Biochemist: The target is Type-1A pilin from Enterobacterales.

Target sequence: MKKNLLASLIAATSIFAVNNALATDGTIDFTGEIIDQACELATGSDALKVNLGKVSKTALPTAGSTAAATKFTIKLINCPATVTTASVKFDAESYLGDDQVIKLKEETGVATGVGIQITDDANTVVPLFTASKNYPLQQNVENNLDFRARYIAKSSTVTPGPANATATFTINYN

Starting minibinder: SLLMYYVDLTFKNKDGDDVILSAYIQGNKYKVKLGKEKEYKEISKEELKEILKEVEEKIKDDSAQKFVFDKFKKQLD

The predicted pose of the binder on its target:
């Protein structure tokens, strides 16, 4: 029957311990890996759930009003000396073609007239599909790339409802 | 320059519990972490494609996740 790849993923990582003692009969085994010189994601940044909380529509009275600014962090570890900065590009559905605003997930009763906006740690808007400013990276520390997410009104008439969104990101090392 | 492509996808397992698949592509490395696993595991490109086929069926009706899924999957073409 069809293989369960989710269970196989766990088992596969358990199986691949290599011991080559039995490969010693007149041979020399060279093993190794050529890697890209890059950071790794720390736990926490790899399952980002940014809770903007419950926000009254009265906090969003006019187009351009913002509410619920909430910090989130992409954490990079084990950065090699050869990369000194990183920038982040966020991809998501845009609000009616406005790349500064993430469209809310389509779902029953979804809030209208509102989207989600990302800023860097200096409160500069990071548009979708566009790399952020460069963040400095240091070796042997956790490197925190701090951003904020907030609701932003796109209409003077915001209606209440679920207000969820999903984005993905790309990190560019320099 | 070197790029990392990252996605989180959330879906229900057969027991009804929320599960998060975290995946990234960096160079020729393909990394995944599922649920409460503490560390990424390196897998082959083909294995990642197979995982993504299974996950797609679980998130296809979530338009926001479908959008980011399609962007991420395109990196495997």
């Amino acid at each position: 029957m069809k293989k369960n790849l989710l269970a196989s993923l766990i088992a596969a990582t358990s199986i691949f311990a290599v011991n080559n003692a039995l490969a010693t009969d007149g041979t020399i085994d060279f093993t190794g890996e050529i890697i890209d010189q890059a950071c790794e994601l720390a736990t926490g940044s790899d399952a980002l759930k940014v809770n903007l909380g419950k926000v009254s529509k009265t906090a969003l009275p006019t187009a351009g009003s913002t509410a619920a600014a909430t910090k989130f962090t992409i954490k990079l570890i084990n950065c090699p000396a050869t990369v000194t900065t990183a920038s982040v590009k966020f991809d998501a559905e845009s609000y009616l073609g406005d790349d500064q605003v993430i469209k809310l997930k389509e779902e029953t009763g979804v809030a209208t007239g509102v989207g989600i906006q990302i800023t860097d740690d200096a409160n500069t808007v990071v548009p979708l599909f566009t790399a952020s400013k460069n963040y400095p990276l240091q070796q042997n520390v956790e490197n925190n790339l701090d951003f904020r997410a907030r609701y932003i009104a796109k209409s003077s008439t915001v209606t209440p409802g679920p207000a969820n969104a999903t984005a993905t990101f790309t990190i560019n090392y320099n | 320059s070197l790029l990392m492509y990252y996605v989180d996808l959330t879906f229900k397992n057969k027991d009804g519990d929320d599960v998060i698949l975290s995946a990234y592509i960096q160079g020729n490395k393909y990394k995944v972490k599922l649920g409460k696993e503490k560390e990424y595991k390196e897998i082959s490109k083909e294995e990642l494609k197979e995982i993504l086929k299974e996950v797609e069926e679980k998130i296809k009706d979530d338009s926001a996740q479908k959008f980011v899924f399609d962007k991420f999957k395109k990196q495997l073409d």

Structural biologist: All structures and binding effects discussed here are computed, not measured.

Biochemist: The first variant combines Gln26→Val and Phe67→Trp. Binder Gln26, in strand 2, touches target Ala38 and hydrogen-bonds to the Cys39 backbone. Binder Phe67, in helix 2, rests on target Ala92, Glu93 and Phe129. How does binding change?

Structural biologist: Predicted binding improves, and this becomes the parent. Val26 keeps only the Ala38 contact, while Trp67 retains phenylalanine's partners and adds target Asp91. The larger ring may cover this patch better, though the mutations share the credit.

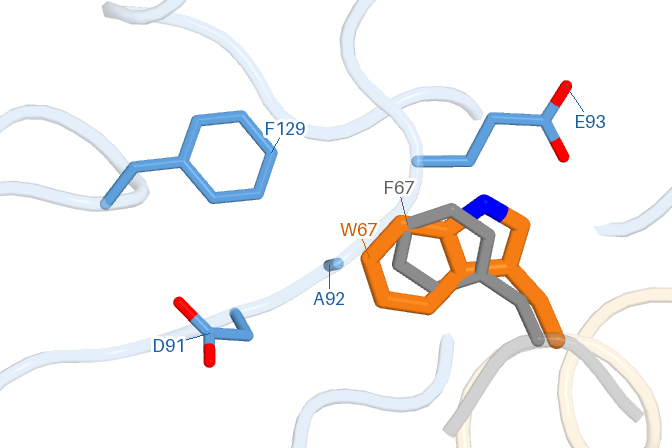
Phe67→Trp beside target Asp91, Ala92, Glu93 and Phe129, with the old side chain gray, the new one orange and target residues blue. In every panel, a dashed line is a polar contact in that particular model; some don't hold up in repeat predictions, and the text doesn't count them.

Biochemist: Next come Asp62→Asn and Trp67→Phe. Binder Asp62, in a loop, forms a salt bridge with target Lys105, and Trp67 covers the patch just described. Beneficial, detrimental or neutral?

Structural biologist: Detrimental, by prediction. Uncharged Asn62 only grazes Lys105, and Phe67 gives up target Asp91. Losing either the charge pair or the ring area could be responsible.

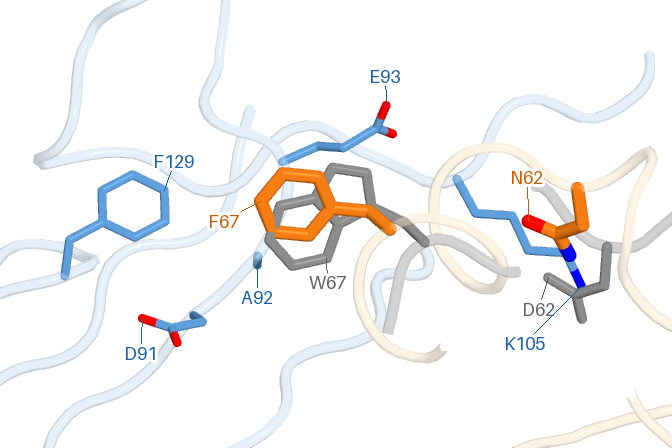
Trp67→Phe and Asp62→Asn, with target Asp91, Glu93, Lys105 and Phe129.

Biochemist: Binder Leu3, in strand 1, lies against target Thr170 and Asn172, while Glu54, in helix 1, has no steady partner. Are Leu3→Val and Glu54→Val tolerated together?

Structural biologist: No, predicted affinity falls. Val3 reaches only Thr170, binder Ser1 loses its hydrogen bond to Asn172, and Val54 makes no lasting contact. Valine may be too short at position 3, but an effect on helix 1 is also possible.

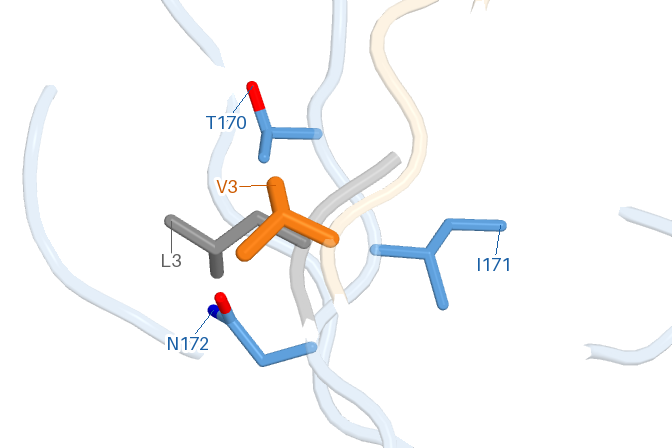
Leu3→Val beside target Thr170, Ile171 and Asn172.

Biochemist: What about Tyr6→Ile with Lys58→Gln? Binder Tyr6, in strand 1, contacts target Leu41, Leu48 and Phe169, and hydrogen-bonds with Ser45, Thr168 and the Phe169 backbone. Lys58, in helix 1, has no regular target contact.

Structural biologist: Modelled binding is severely impaired, with no reliable placement of the binder. I suspect isoleucine cannot fill the ring's space among those hydrophobic residues, although Lys58 changes too.

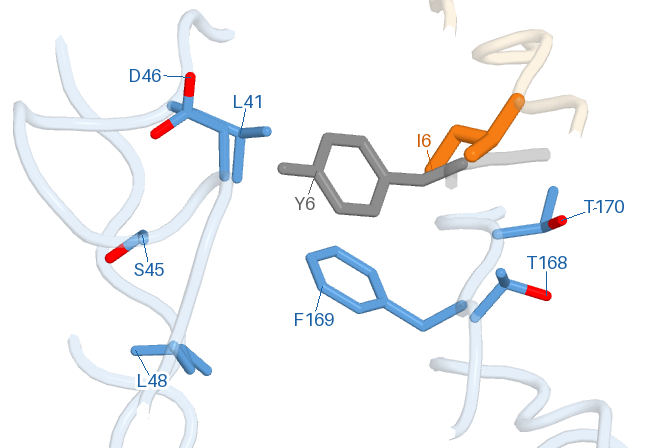
Tyr6→Ile with target Leu41, Ser45, Leu48 and Phe169.

Biochemist: How would you label Trp67→Asn with Val68→Ser? In the binder's helix 2, Trp67 covers target Asp91 to Glu93 and Phe129, and Val68 sits on Thr166, Ala167 and Thr168.

Structural biologist: Strongly detrimental in the prediction, which settles on no convincing complex. Two small polar side chains probably leave the helix too little nonpolar surface to bury.

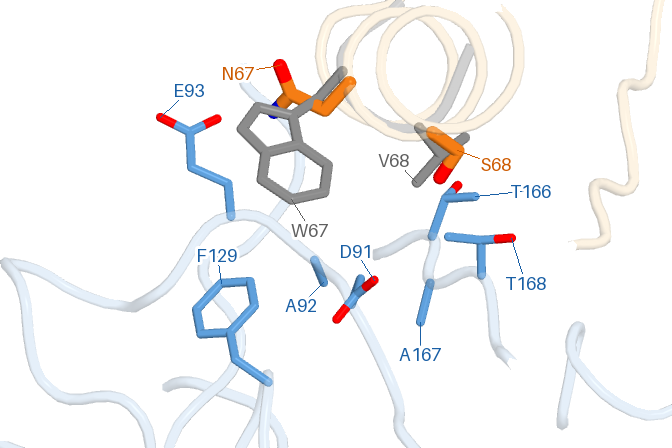
Val68→Ser and Trp67→Asn, overlaid on the parent's pose, with target Asp91, Phe129 and Thr166 to Thr168.

Biochemist: Is Leu3→Gln tolerated, given binder Leu3's contacts with target Thr170 and Asn172?

Structural biologist: Yes, predicted affinity is about unchanged, and the parent stays. Gln3 lies on Thr170 and hydrogen-bonds to Asn172, which binder Ser1 releases. Leucine and glutamine both reach Asn172 where valine does not, so length may matter more here than polarity.

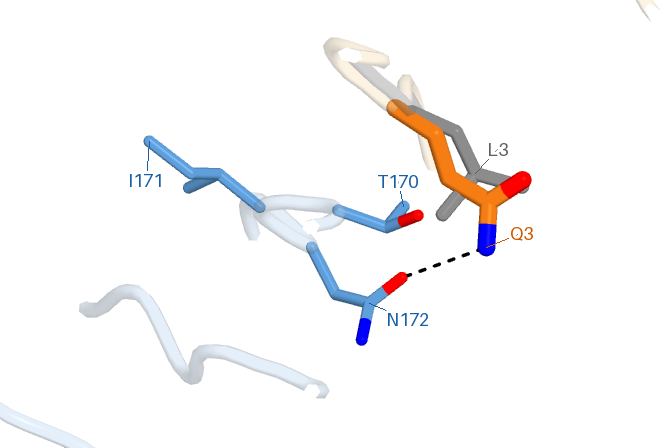
Leu3→Gln beside target Thr170 and Asn172.

Biochemist: Take Tyr6→Met with Trp67→Ile. Binder Tyr6 sits among target Leu41, Leu48 and Phe169, and Trp67 against Asp91 to Glu93 and Phe129. What happens to binding?

Structural biologist: It is predicted to be far weaker, and the docking is uncertain. Both replacements are hydrophobic, which suggests that at least one site also needs a ring's size or flat shape.

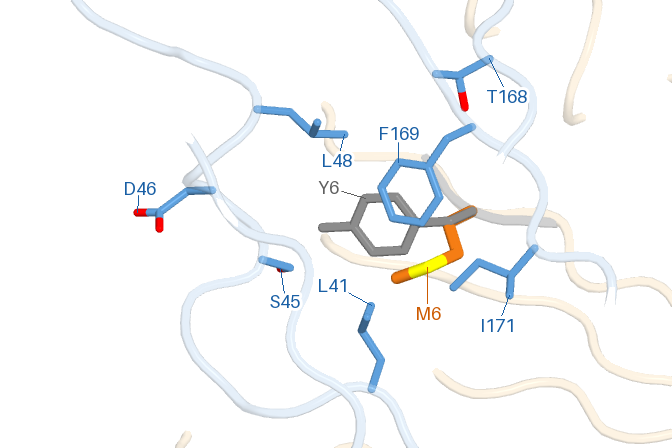
Tyr6→Met, superimposed on the parent's pose, with target Leu41, Leu48 and Phe169.

Biochemist: Binder Ala64, in helix 2, touches target Lys105. Which label fits Ala64→Gln?

Structural biologist: Beneficial, as computed, and it becomes the parent. Gln64 keeps the Lys105 contact and hydrogen-bonds to the backbones of target Lys103 and Thr166. This mutation acts alone, and the likely advantage is a long amide side chain bridging two target segments, which alanine's methyl cannot do.

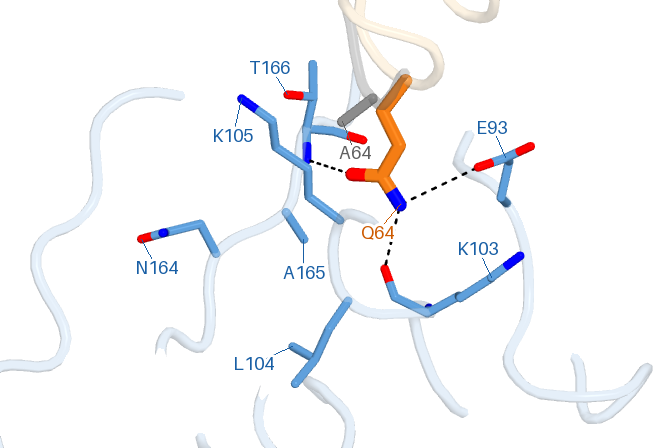
Ala64→Gln with target Lys103, Lys105 and Thr166.

Biochemist: In this parent, binder Asp8 in strand 1 touches target Leu48. Does affinity hold with Asp8→Leu?

Structural biologist: Yes, it is predicted to stay about level, so the parent is retained. Leu8 contacts target Lys49 instead, and the backbone of binder Lys38 loses a hydrogen bond to target Thr43. The negative charge seems dispensable, but leucine merely trades one neighbour for another.

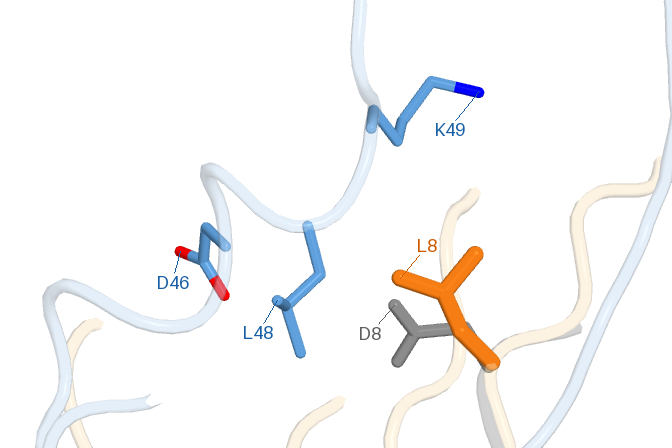
Asp8→Leu near target Leu48 and Lys49.

Biochemist: Now Met4→Val with Lys29→Met. Binder Met4, in strand 1, contacts target Leu41, Ile171 and Tyr173, and pairs its backbone with Ile171. Lys29, in strand 3, just brushes target Ile35. What is the outcome?

Structural biologist: Predicted binding is greatly impaired. Val4 keeps the backbone pairing and Tyr173, but no longer packs against Leu41 or Ile171, and binder Tyr24 also loses Leu41. Met29 has no steady partner. Valine probably leaves the hydrophobic groove underfilled, though its effect is not isolated.

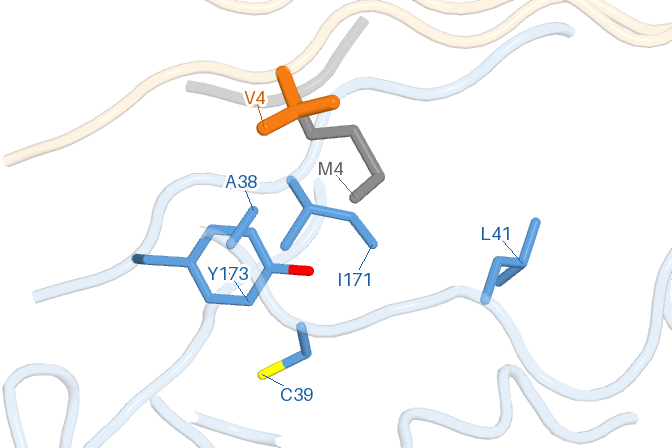
Met4→Val with target Leu41, Ile171 and Tyr173.

Biochemist: Val32→Thr and Leu34→Gln both lie in the binder's strand 3. Val32 has no steady target contact, and Leu34 touches target Leu6. Helpful, harmful or neutral?

Structural biologist: Roughly neutral in the model, and neither is kept. Neither new residue holds onto the target, and binder Tyr6 and Asp8 shift from target Leu48 toward Asp46 and Ala47. The Leu6 contact apparently contributes little.

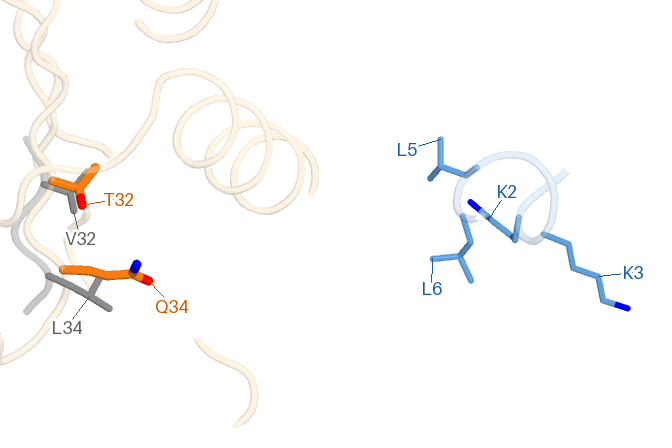
Leu34→Gln and Val32→Thr near target Leu5 and Leu6.

Biochemist: Neither binder Val19, in strand 2, nor Lys33, in strand 3, consistently touches the target in this parent. Are Val19→Ala and Lys33→Arg tolerated?

Structural biologist: Yes, with computed affinity essentially unchanged, so the parent stands. Ala19 remains unengaged and Arg33 meets target Thr43, while binder Leu2 loses target Asp36 and binder Asp8 loses Leu48. These small changes may cancel out.

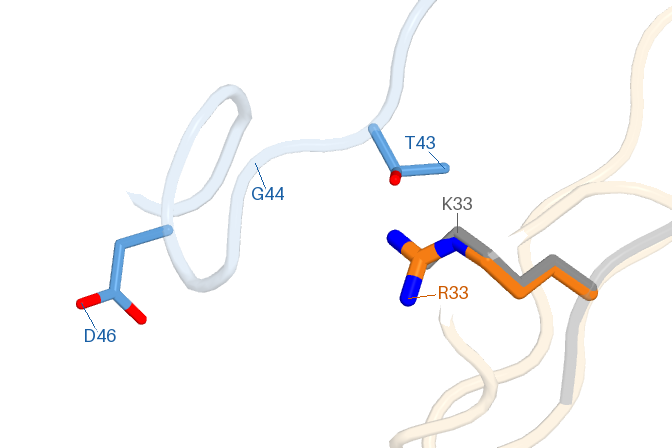
Lys33→Arg beside target Thr43, Gly44 and Asp46.

Biochemist: How does binding respond to Asp8→Met with Lys29→Leu? Binder Asp8 contacts target Leu48, and Lys29 skims target Ile35.

Structural biologist: It is predicted to improve, making this the parent. Met8 touches both target Leu48 and Lys49, whereas aspartate and leucine each manage one. Its long, flexible chain plausibly spans the two. Leu29 has no steady target contact, but could still contribute.

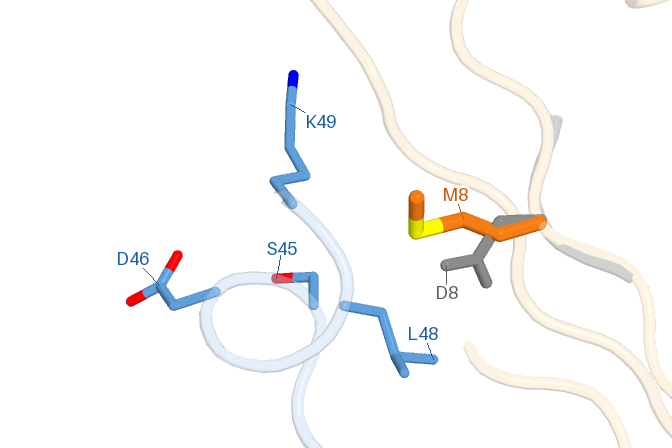
Asp8→Met with target Leu48 and Lys49.

Biochemist: Binder Val26 now only grazes target Ala38, and binder Lys33 hydrogen-bonds to the target's Thr43 backbone. Your label for Val26→His with Lys33→Asn?

Structural biologist: Highly detrimental, according to the prediction. His26 rests on Ala38, while the shorter Asn33 loses the Thr43 bond and hardly reaches target Ser45. However, binder Ser22 and Tyr40 gain hydrogen bonds to Ser45 and Thr43, so the contacts do not explain so large a drop.

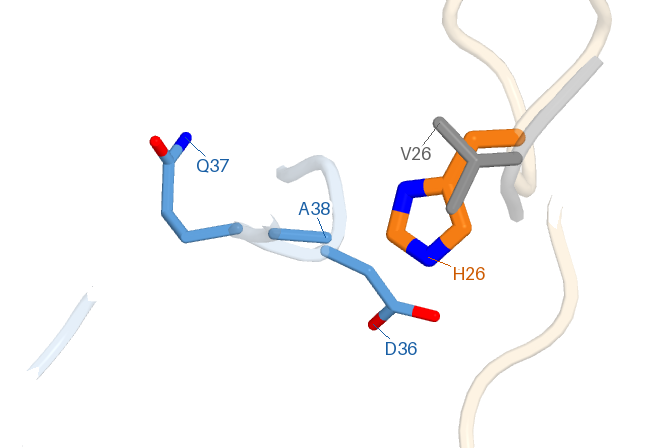
Val26→His near target Asp36, Gln37 and Ala38.

Biochemist: In helix 2, binder Gln64 touches target Lys105 and bridges the Lys103 and Thr166 backbones, while Gln65 lightly contacts Thr166. Is Gln64→Ile with Gln65→Glu tolerated?

Structural biologist: No, predicted affinity drops sharply, and no trustworthy binding arrangement emerges. Isoleucine cannot make those hydrogen bonds, but neither can alanine, which allows docking. Its branched bulk, or the new charge at position 65, may therefore add to the damage.

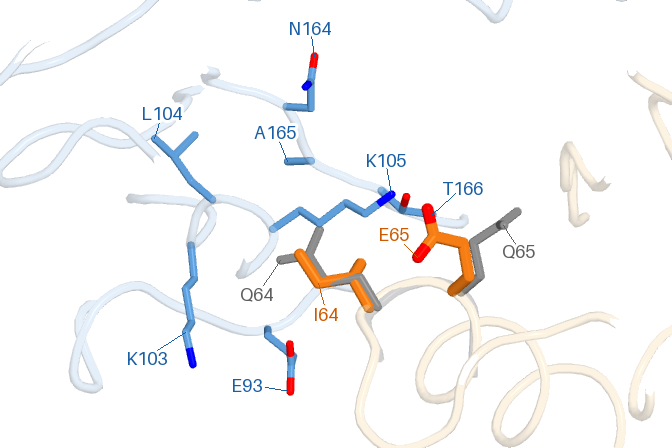
Gln64→Ile and Gln65→Glu, placed on the parent's pose, with target Lys103, Lys105 and Thr166.

Biochemist: Consider Met4→Tyr with Tyr24→Met. Binder Met4 lies against target Leu41, Ile171 and Tyr173, and Tyr24, in strand 2, also touches Leu41. How does binding fare?

Structural biologist: It is expected to be much weaker, with the binder's position unresolved. A rigid ring may crowd the space methionine fits, or removing Tyr24 may disturb packing around Leu41.

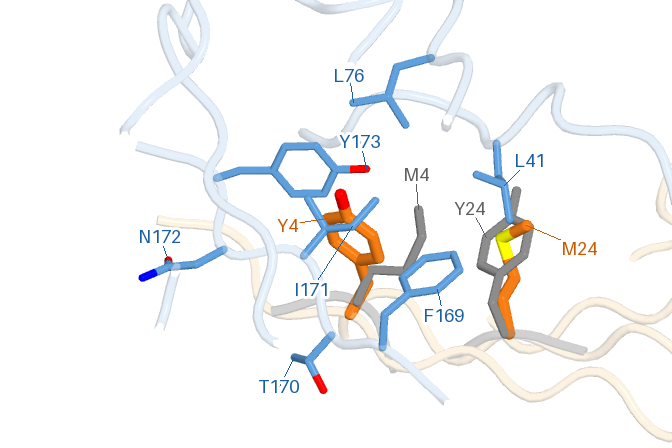
Met4→Tyr and Tyr24→Met, overlaid on the parent's pose, with target Leu41, Ile171 and Tyr173.

Biochemist: Which design is best overall?

Structural biologist: The current parent, carrying Asp8→Met, Gln26→Val, Lys29→Leu, Ala64→Gln and Phe67→Trp. It is predicted to bind far better than the start, with a confidently modelled interface.

Final sequence: SLLMYYVMLTFKNKDGDDVILSAYIVGNLYKVKLGKEKEYKEISKEELKEILKEVEEKIKDDSQQKWVFDKFKKQLD

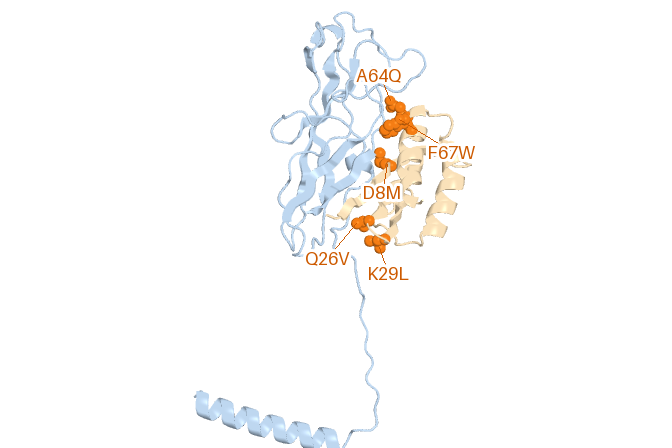
The final complex, with the target pale blue, the binder pale orange and side chains that differ from the start as orange spheres.

Biochemist: So what does this target want from a binder?

Structural biologist: The predictions favor a strand that pairs with the target's last strand, with binder Leu2, Met4 and Tyr6 making backbone hydrogen bonds to target Tyr173, Ile171 and Phe169. Position 4 appears to suit a long, flexible hydrophobic side chain and position 6 an aromatic one, both meeting target Leu41 alongside binder Tyr24. Methionine at position 8 spans target Leu48 and Lys49, while position 3 accepts leucine or glutamine.

They also favor a second anchor around helix 2. Binder Gln64 bonds to the target backbone, Trp67 covers target Asp91 to Glu93 and Phe129, and Val68 sits on Thr166 to Thr168. Binder Asp62 and Lys71 form salt bridges with target Lys105 and Asp91, although Lys71 is never varied.

The predictions argue against valine or tyrosine at position 4, losing the rings at 6 and 67, isoleucine at 64, and histidine at 26 combined with asparagine at 33. Those warnings all come from paired mutations, so blame on any single residue is an inference. Gln64 is the only improvement predicted for a mutation on its own.